# Nanobody substitutions against IntS15

The target is Integrator complex subunit 15 (IntS15) from Drosophila melanogaster.

Target sequence: MSMSIDSNKLLLRKGDMKLDNYPTCAVEALTRLETLIASRNKQNMVMQIISEFIFLERTPKDGDVRKSQALPISQMNLFQEFQLIIALIEYFSRPGRDATRNAIFLSLFGSHLTPQRSKLLSRLISTAVSGSVAPLLSSAGTWMQQVGCKTPLSLEVAQNIVSDFISYSRKTPEQLKQLPMVGPHFAANFMVAVADLYLNEQRSPTLNPPPDALLDTITEWMMENPTLCQASQQPLVLPAGAIAMPFTTPLAGLLRWVVLAPLVSNRSAYSNLHLSLLRALQQLVSSGESTALPSQDLMQIVKSLQSYCARLAESKTDPQADAAYQKCMERFAQAVQIALSSNCITNQIQLLCLLESLPPHKLMKIVIEAHKK

Starting nanobody, numbered sequentially: EVQLVESGGGLVQAGGSLRLFCAASGFTFSSNAMAWLRQAPGKRREWVALIAEGGHTYYAKSVKDRFTISRDNAKNTVSLQMNSLKPEDTAIYFCAKDYFKYFRWLDGWGQGTQVTVSS

This is the structural model for those sequences.
Amino acid sequence: MSMSIDSNKLLLRKGDMKLDNYPTCAVEALTRLETLIASRNKQNMVMQIISEFIFLERTPKDGDVRKSQALPISQMNLFQEFQLIIALIEYFSRPGRDATRNAIFLSLFGSHLTPQRSKLLSRLISTAVSGSVAPLLSSAGTWMQQVGCKTPLSLEVAQNIVSDFISYSRKTPEQLKQLPMVGPHFAANFMVAVADLYLNEQRSPTLNPPPDALLDTITEWMMENPTLCQASQQPLVLPAGAIAMPFTTPLAGLLRWVVLAPLVSNRSAYSNLHLSLLRALQQLVSSGESTALPSQDLMQIVKSLQSYCARLAESKTDPQADAAYQKCMERFAQAVQIALSSNCITNQIQLLCLLESLPPHKLMKIVIEAHKK
Amino acid sequence: EVQLVESGGGLVQAGGSLRLFCAASGFTFSSNAMAWLRQAPGKRREWVALIAEGGHTYYAKSVKDRFTISRDNAKNTVSLQMNSLKPEDTAIYFCAKDYFKYFRWLDGWGQGTQVTVSS
């Protein structure tokens, strides 16, 4: 048991020979993990194998780091990173049990990550999108749901995808456009994360709109895949005892985009996205599924509109005469009306009180009065 | 804006040599790894050579000992010396910032330069 680890450790510690033996030791380690991960009392060994033979890390020496920086130190060079990405793509492309694959993926990336592991995770996922590697994207979707779609690590992954496929490309690649078909769970969880990055005052003091190509891509995804929002929360294919994360969909975040967009943009894509979101909300009603829109997320929209109205007051502009504000409120009222009718909103009384604090809008006033009783 | 302009391609007989050049702009060249990639007609893009920021070099098995990648940080250029050329080296050659562009779509790279090796 585990005696081969010392031999592989010795091979890894011959750094001047690292190209001769890497990534072979990482591939062997991944195979070994398949048998060890089923055993609950082997967790320390699993983490040691991952650290020493896959990520080529060493334990920090006393006095080398502060207490708050007790993470392992990476010794990987640039070529070893390249070799590892190839090996992981090959490993996660194999046919096999999803639960074992997902457990290994979470052991590699599901806890406190070194900066090197975070970089490798983002590059691995971007590579899987480019290669349409459905099994890996399935594991990435499970990973993102398990760690949380709005956590710093998940937001970093989402931001790297935007950078890789939107910001540094002249044309949105077909592989990104097809992502909902290849990896629907990951695509939905990516939408939760990326919706949080833009038009969100909690992330940035200004309402920064998404890049045009990203908006167009998300809009097309929603138009062509009416049930995609539901794919973000699925029963996890994990070993027994996994705890489901709170229910989250991209609906609230994308609604924030379309409601706030008139404040910063006149792109027609937001109208198409809005219609697709209304369709998705209506389908929830028709299917009889009780899917909550967290009222806290909707209250963030109210707060952003309040901030805008405060700026209008400083310039002595009447919000009821402001075309952008009226467009925001029309979109918001249409979505709130559908969501209230479908019982998709939690804590309705608090939300309705906040909506009343906004400058009046005809449709919103009707919606509030119909549900305040 | 990142710009990569490849040059130096052409027609050459088997056993001959060519030197490719890539002029780079729009990023801090000395802080980035650089790569050469190639794509033959009807084939998938393949990695050829990689040079790290510090100058350490790596080669695909098919070109090792025949090709040499180098960089000039003062001129923001990377070059590929290709010796003992074979017909299977016939391809469009691309310069890339960062080796991970190998795994991504083509739109983030230069136009490429054609290398044709005849027997």

All structures and binding effects described here are computational predictions, not measurements.

## K101N

The starting nanobody has no reliable placement on the target, so its contacts are unknown. What happens when its CDR3 lysine K101 becomes an uncharged asparagine?

Result: The substitution is predicted to be neutral and is not kept. N101 only grazes target Y168.

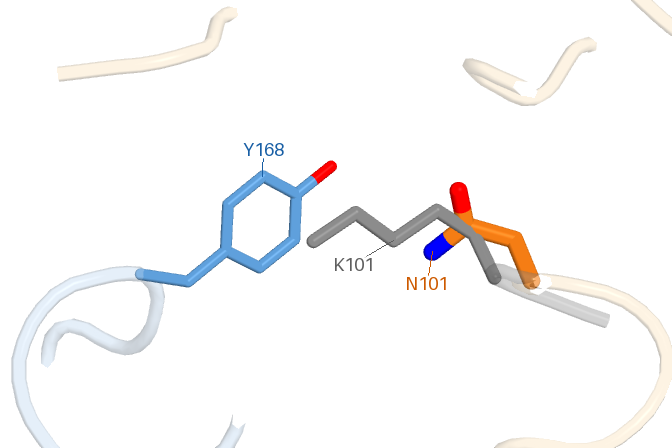
K101N near target Y168, with the old side chain gray, the new one orange and target residues blue. Throughout, dashed lines are the polar contacts of just the one model drawn; a bond that most other predictions lack is treated as absent in the text.

## A52Y

How does a bulky tyrosine fare in place of the small CDR2 residue A52, whose contacts are likewise unknown?

Result: This design ranks lower than the start. Its placement is also uncertain, so contacts cannot explain the drop.

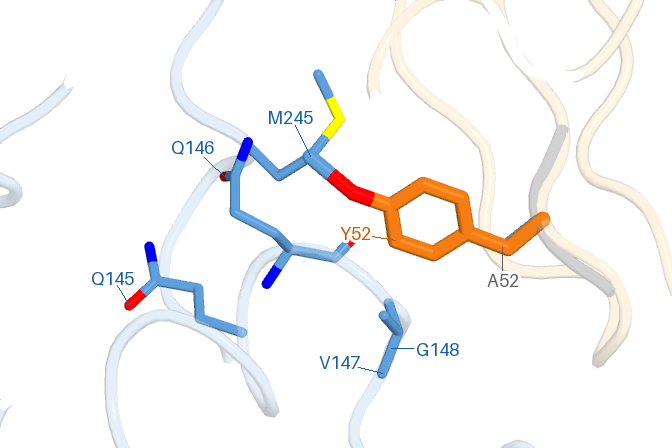
A52Y, with the old binder overlaid on the new pose, near target Q145, Q146, V147, G148 and M245.

## F103L

In CDR3, F103 has no assignable partners either. What if its aromatic ring gives way to leucine?

Result: The design probably ranks lower, and the start remains the best design so far. No dependable pose emerges to suggest why.

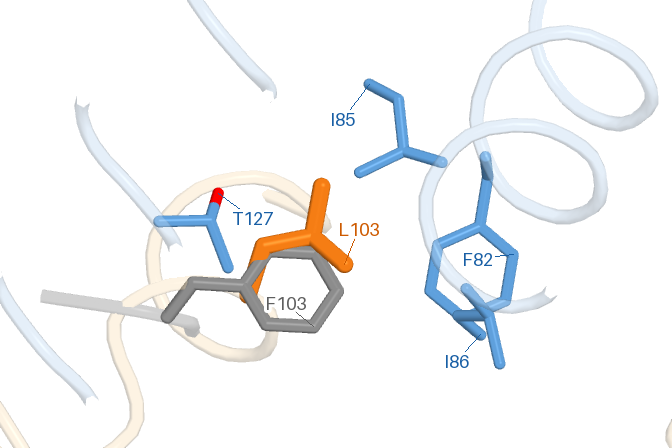
F103L with target F82, I85, I86 and T127.

## K101D

Aspartate reverses the charge of K101, whose partners are unresolved. How does an acidic residue compare here?

Result: It ranks far higher, and K101D is carried forward. D101 only brushes target Y168, too little to explain the gain. Since the similarly sized asparagine makes little difference, the negative charge itself may matter.

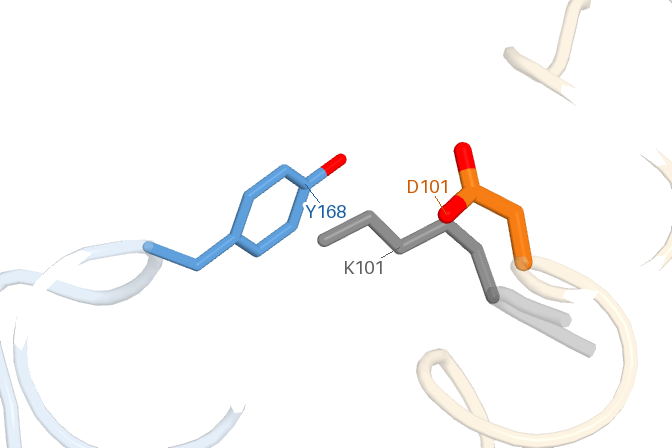
K101D beside target Y168.

## Y58Q and G108A

In the best design so far, CDR2's Y58 rests against target N77 and F79, while CDR3's G108 has no consistent partner. What do glutamine and alanine do in their places?

Result: The pair is predicted to be strongly deleterious and is dropped. Q58 keeps only target F79, and A108 skims target R170. The binder's N-terminal region gains contacts, but its Y99 loses target I85 and a hydrogen bond to target R123, which binder F100 also leaves. These losses may be responsible, though neither substitution is tested alone.

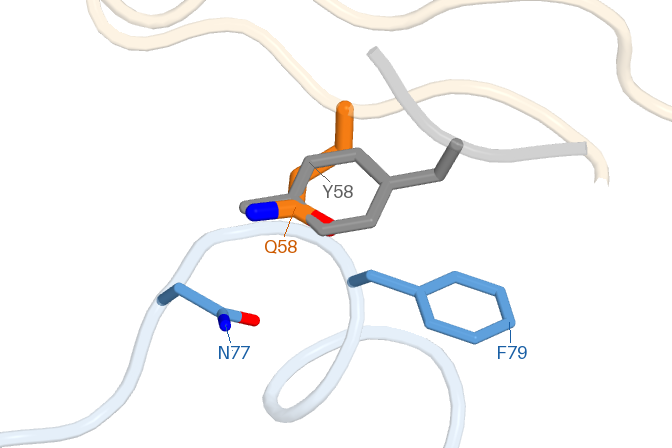
Y58Q with target N77 and F79.

## F103V

Binder F103 now nestles among the target's helical residues F82, I85, I86 and T127. How does the smaller valine compare?

Result: Valine probably ranks lower, so phenylalanine stays. V103 retains target F82 and T127 but loses I85 and I86. Together with the leucine design, this suggests that the largely hydrophobic patch prefers a ring's reach.

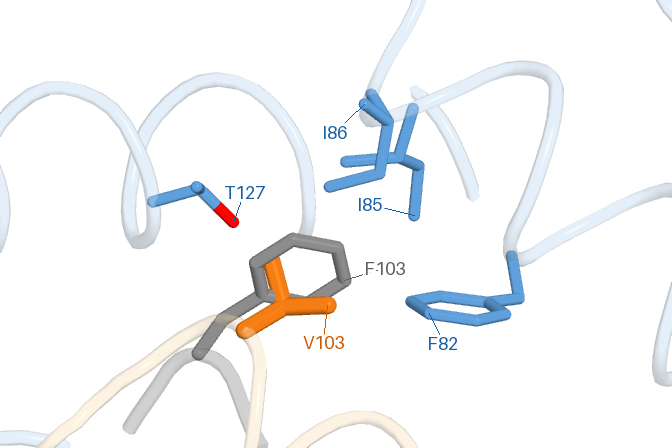
F103V with target F82, I85, I86 and T127.

## D98Y and W105M

In CDR3, D98 forms a salt bridge with target R123, and W105 makes no lasting contact. What follows when they become tyrosine and methionine?

Result: The combination is predicted to be probably deleterious and is set aside. The pose shifts, with Y98 lying against target L78 and F82 and hydrogen bonding to their backbones. The salt bridge disappears, as do binder Y99's hydrogen bonds to target E81 and R123, a plausible cost of the pair.

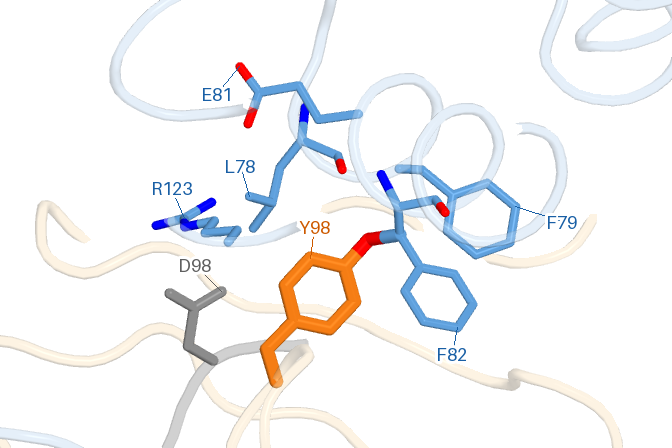
D98Y with target L78, F79, E81, F82 and R123.

## A52S and G108S

Binder A52 lightly touches target L78, while G108 lacks a regular partner. What comes of a small, polar serine at both positions?

Result: The design ranks slightly higher, and both serines are carried forward. Neither adds a contact, but binder W105 now meets target Q175. The effect may be indirect and cannot be assigned to either serine.

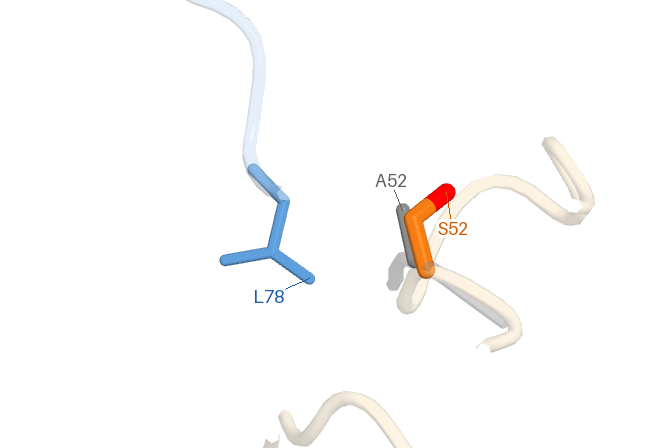
A52S beside target L78.

## R104E

R104 in CDR3 forms a salt bridge with target D164 and leans on target Y168. What does reversing its charge do?

Result: Glutamate is expected to reduce affinity sharply, so arginine stays. The binder can no longer be placed reliably, possibly because E104 would repel target D164.

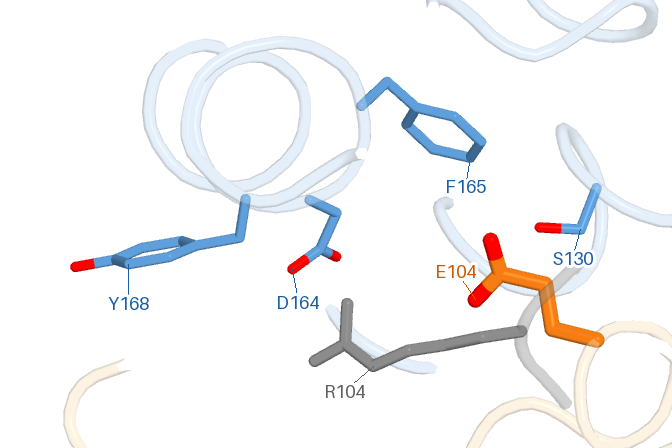
R104E with target S130, D164, F165 and Y168.

## F100I

The ring of CDR3's F100 sits against target R123 and S126. How does isoleucine, hydrophobic but not aromatic, compare?

Result: The ranking hardly moves, and the substitution is not kept. I100 touches only target R123. New contacts at the binder's N-terminus may offset the losses, which include binder R104's salt bridge.

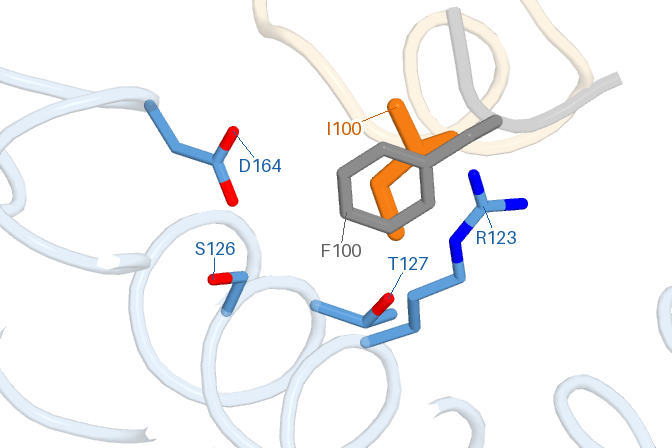
F100I with target R123, S126, T127 and D164.

## F100Q

What if the same binder phenylalanine, beside target R123 and S126, becomes a polar glutamine?

Result: F100Q is predicted to be beneficial and joins the best design so far. Q100 still lies against target R123 and adds hydrogen bonds to that residue's backbone and to target T127. Neither a phenylalanine nor an isoleucine side chain can form these bonds, which likely explains the advantage. Binder E1, V2 and D101 also gain contacts.

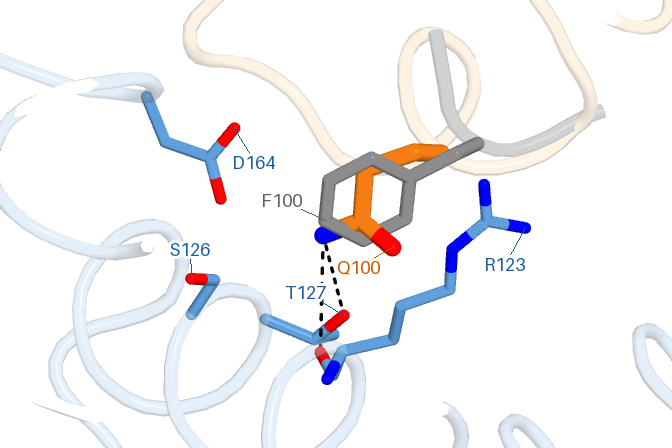
F100Q with target R123, S126, T127 and D164.

## W105F

Binder W105 now contacts target F165, P173 and Q175. What is the effect of a smaller aromatic side chain?

Result: This design ranks far lower, and tryptophan stays. F105 keeps target Q175 but trades F165 and P173 for S130 and G131, while binder V2 and Y99 lose hydrogen bonds. Tryptophan's larger surface may be needed to reach the hydrophobic partners.

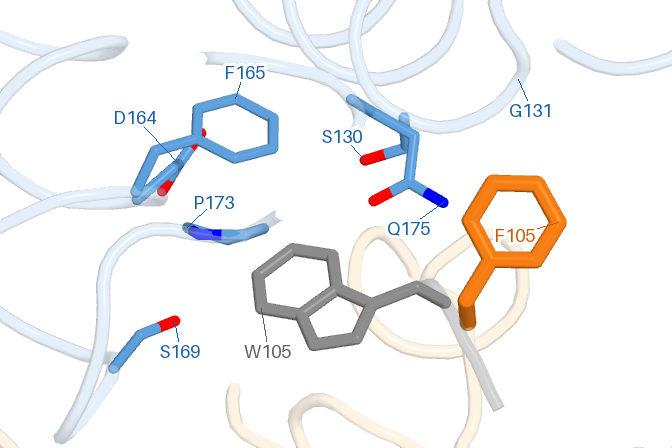
W105F with target residues including S130, G131, F165, P173 and Q175.

## F103N and R104M

Binder F103 covers the patch around target I85, and binder R104 engages target D164 and Y168. How do asparagine and methionine fare there?

Result: A large reduction in affinity is expected, and the pair is discarded. The pose becomes uncertain. Losing both hydrophobic burial and a salt bridge is a likely cause, though their shares cannot be separated.

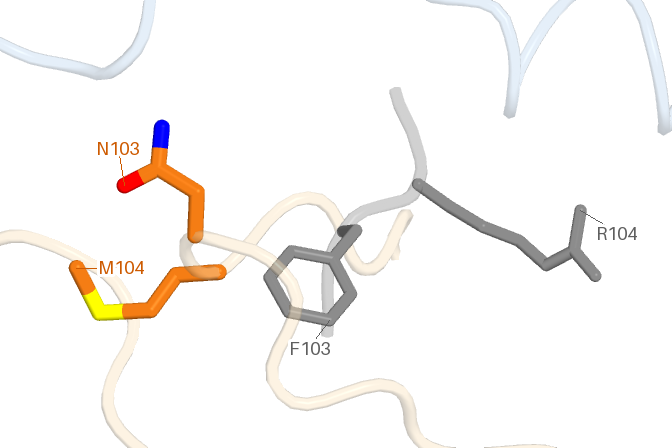
F103N and R104M, with the old binder overlaid on the new pose and no target residue close enough to draw.

## I51W and F103T

I51 in CDR2 just reaches target L78, while binder F103 contacts target F82, I85, I86 and T127. What happens with a large tryptophan at the first position and a small threonine at the second?

Result: The design ranks far lower and has no trustworthy placement. Removing the F103 ring fits the earlier pattern, but the added bulk of W51 could also contribute.

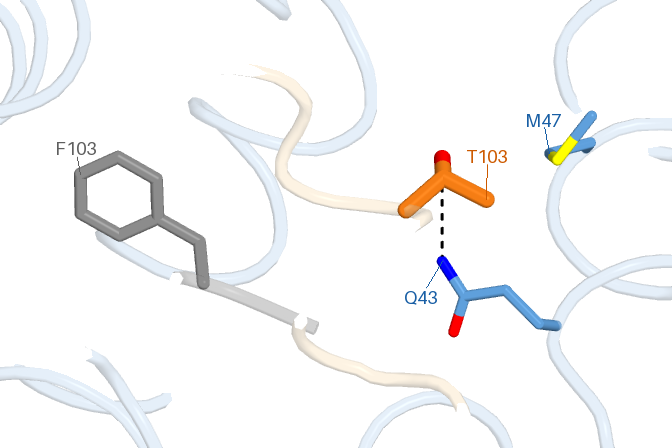
F103T, with the old binder overlaid on the new pose, near target Q43 and M47.

## What the predictions favor

The best design overall carries A52S, F100Q, K101D and G108S. It ranks far higher than the start and has a confidently predicted interface.

Final sequence: EVQLVESGGGLVQAGGSLRLFCAASGFTFSSNAMAWLRQAPGKRREWVALISEGGHTYYAKSVKDRFTISRDNAKNTVSLQMNSLKPEDTAIYFCAKDYQDYFRWLDSWGQGTQVTVSS

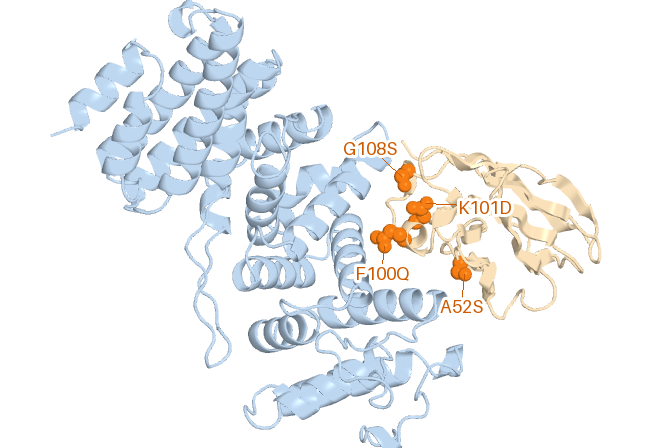
The final complex, with the target pale blue, the binder pale orange and side chains that differ from the start as orange spheres.

CDR3 carries most of the modelled interface. The predictions favor large aromatics on the target's hydrophobic surfaces: binder F103 against target F82, I85 and I86, and binder W105 against target F165 and P173. Binder W47, L50, Y58, Y99 and Y102 cover the helical patch formed by target L78, F79 and F82, although none is varied alone.

Around these, the predictions favor matched polar partners: acidic binder D98 for target R123, basic binder R104 for target D164, and binder Q100's amide for target T127 and the R123 backbone. Aspartate is preferred at binder position 101, where it ultimately hydrogen bonds to target Y168.

The changes to avoid, by these predictions, are shrinking binder F103 or W105, making position 104 acidic and placing a bulky tyrosine at position 52. Replacing binder Y58 or D98 also looks risky, though that evidence comes only from paired substitutions.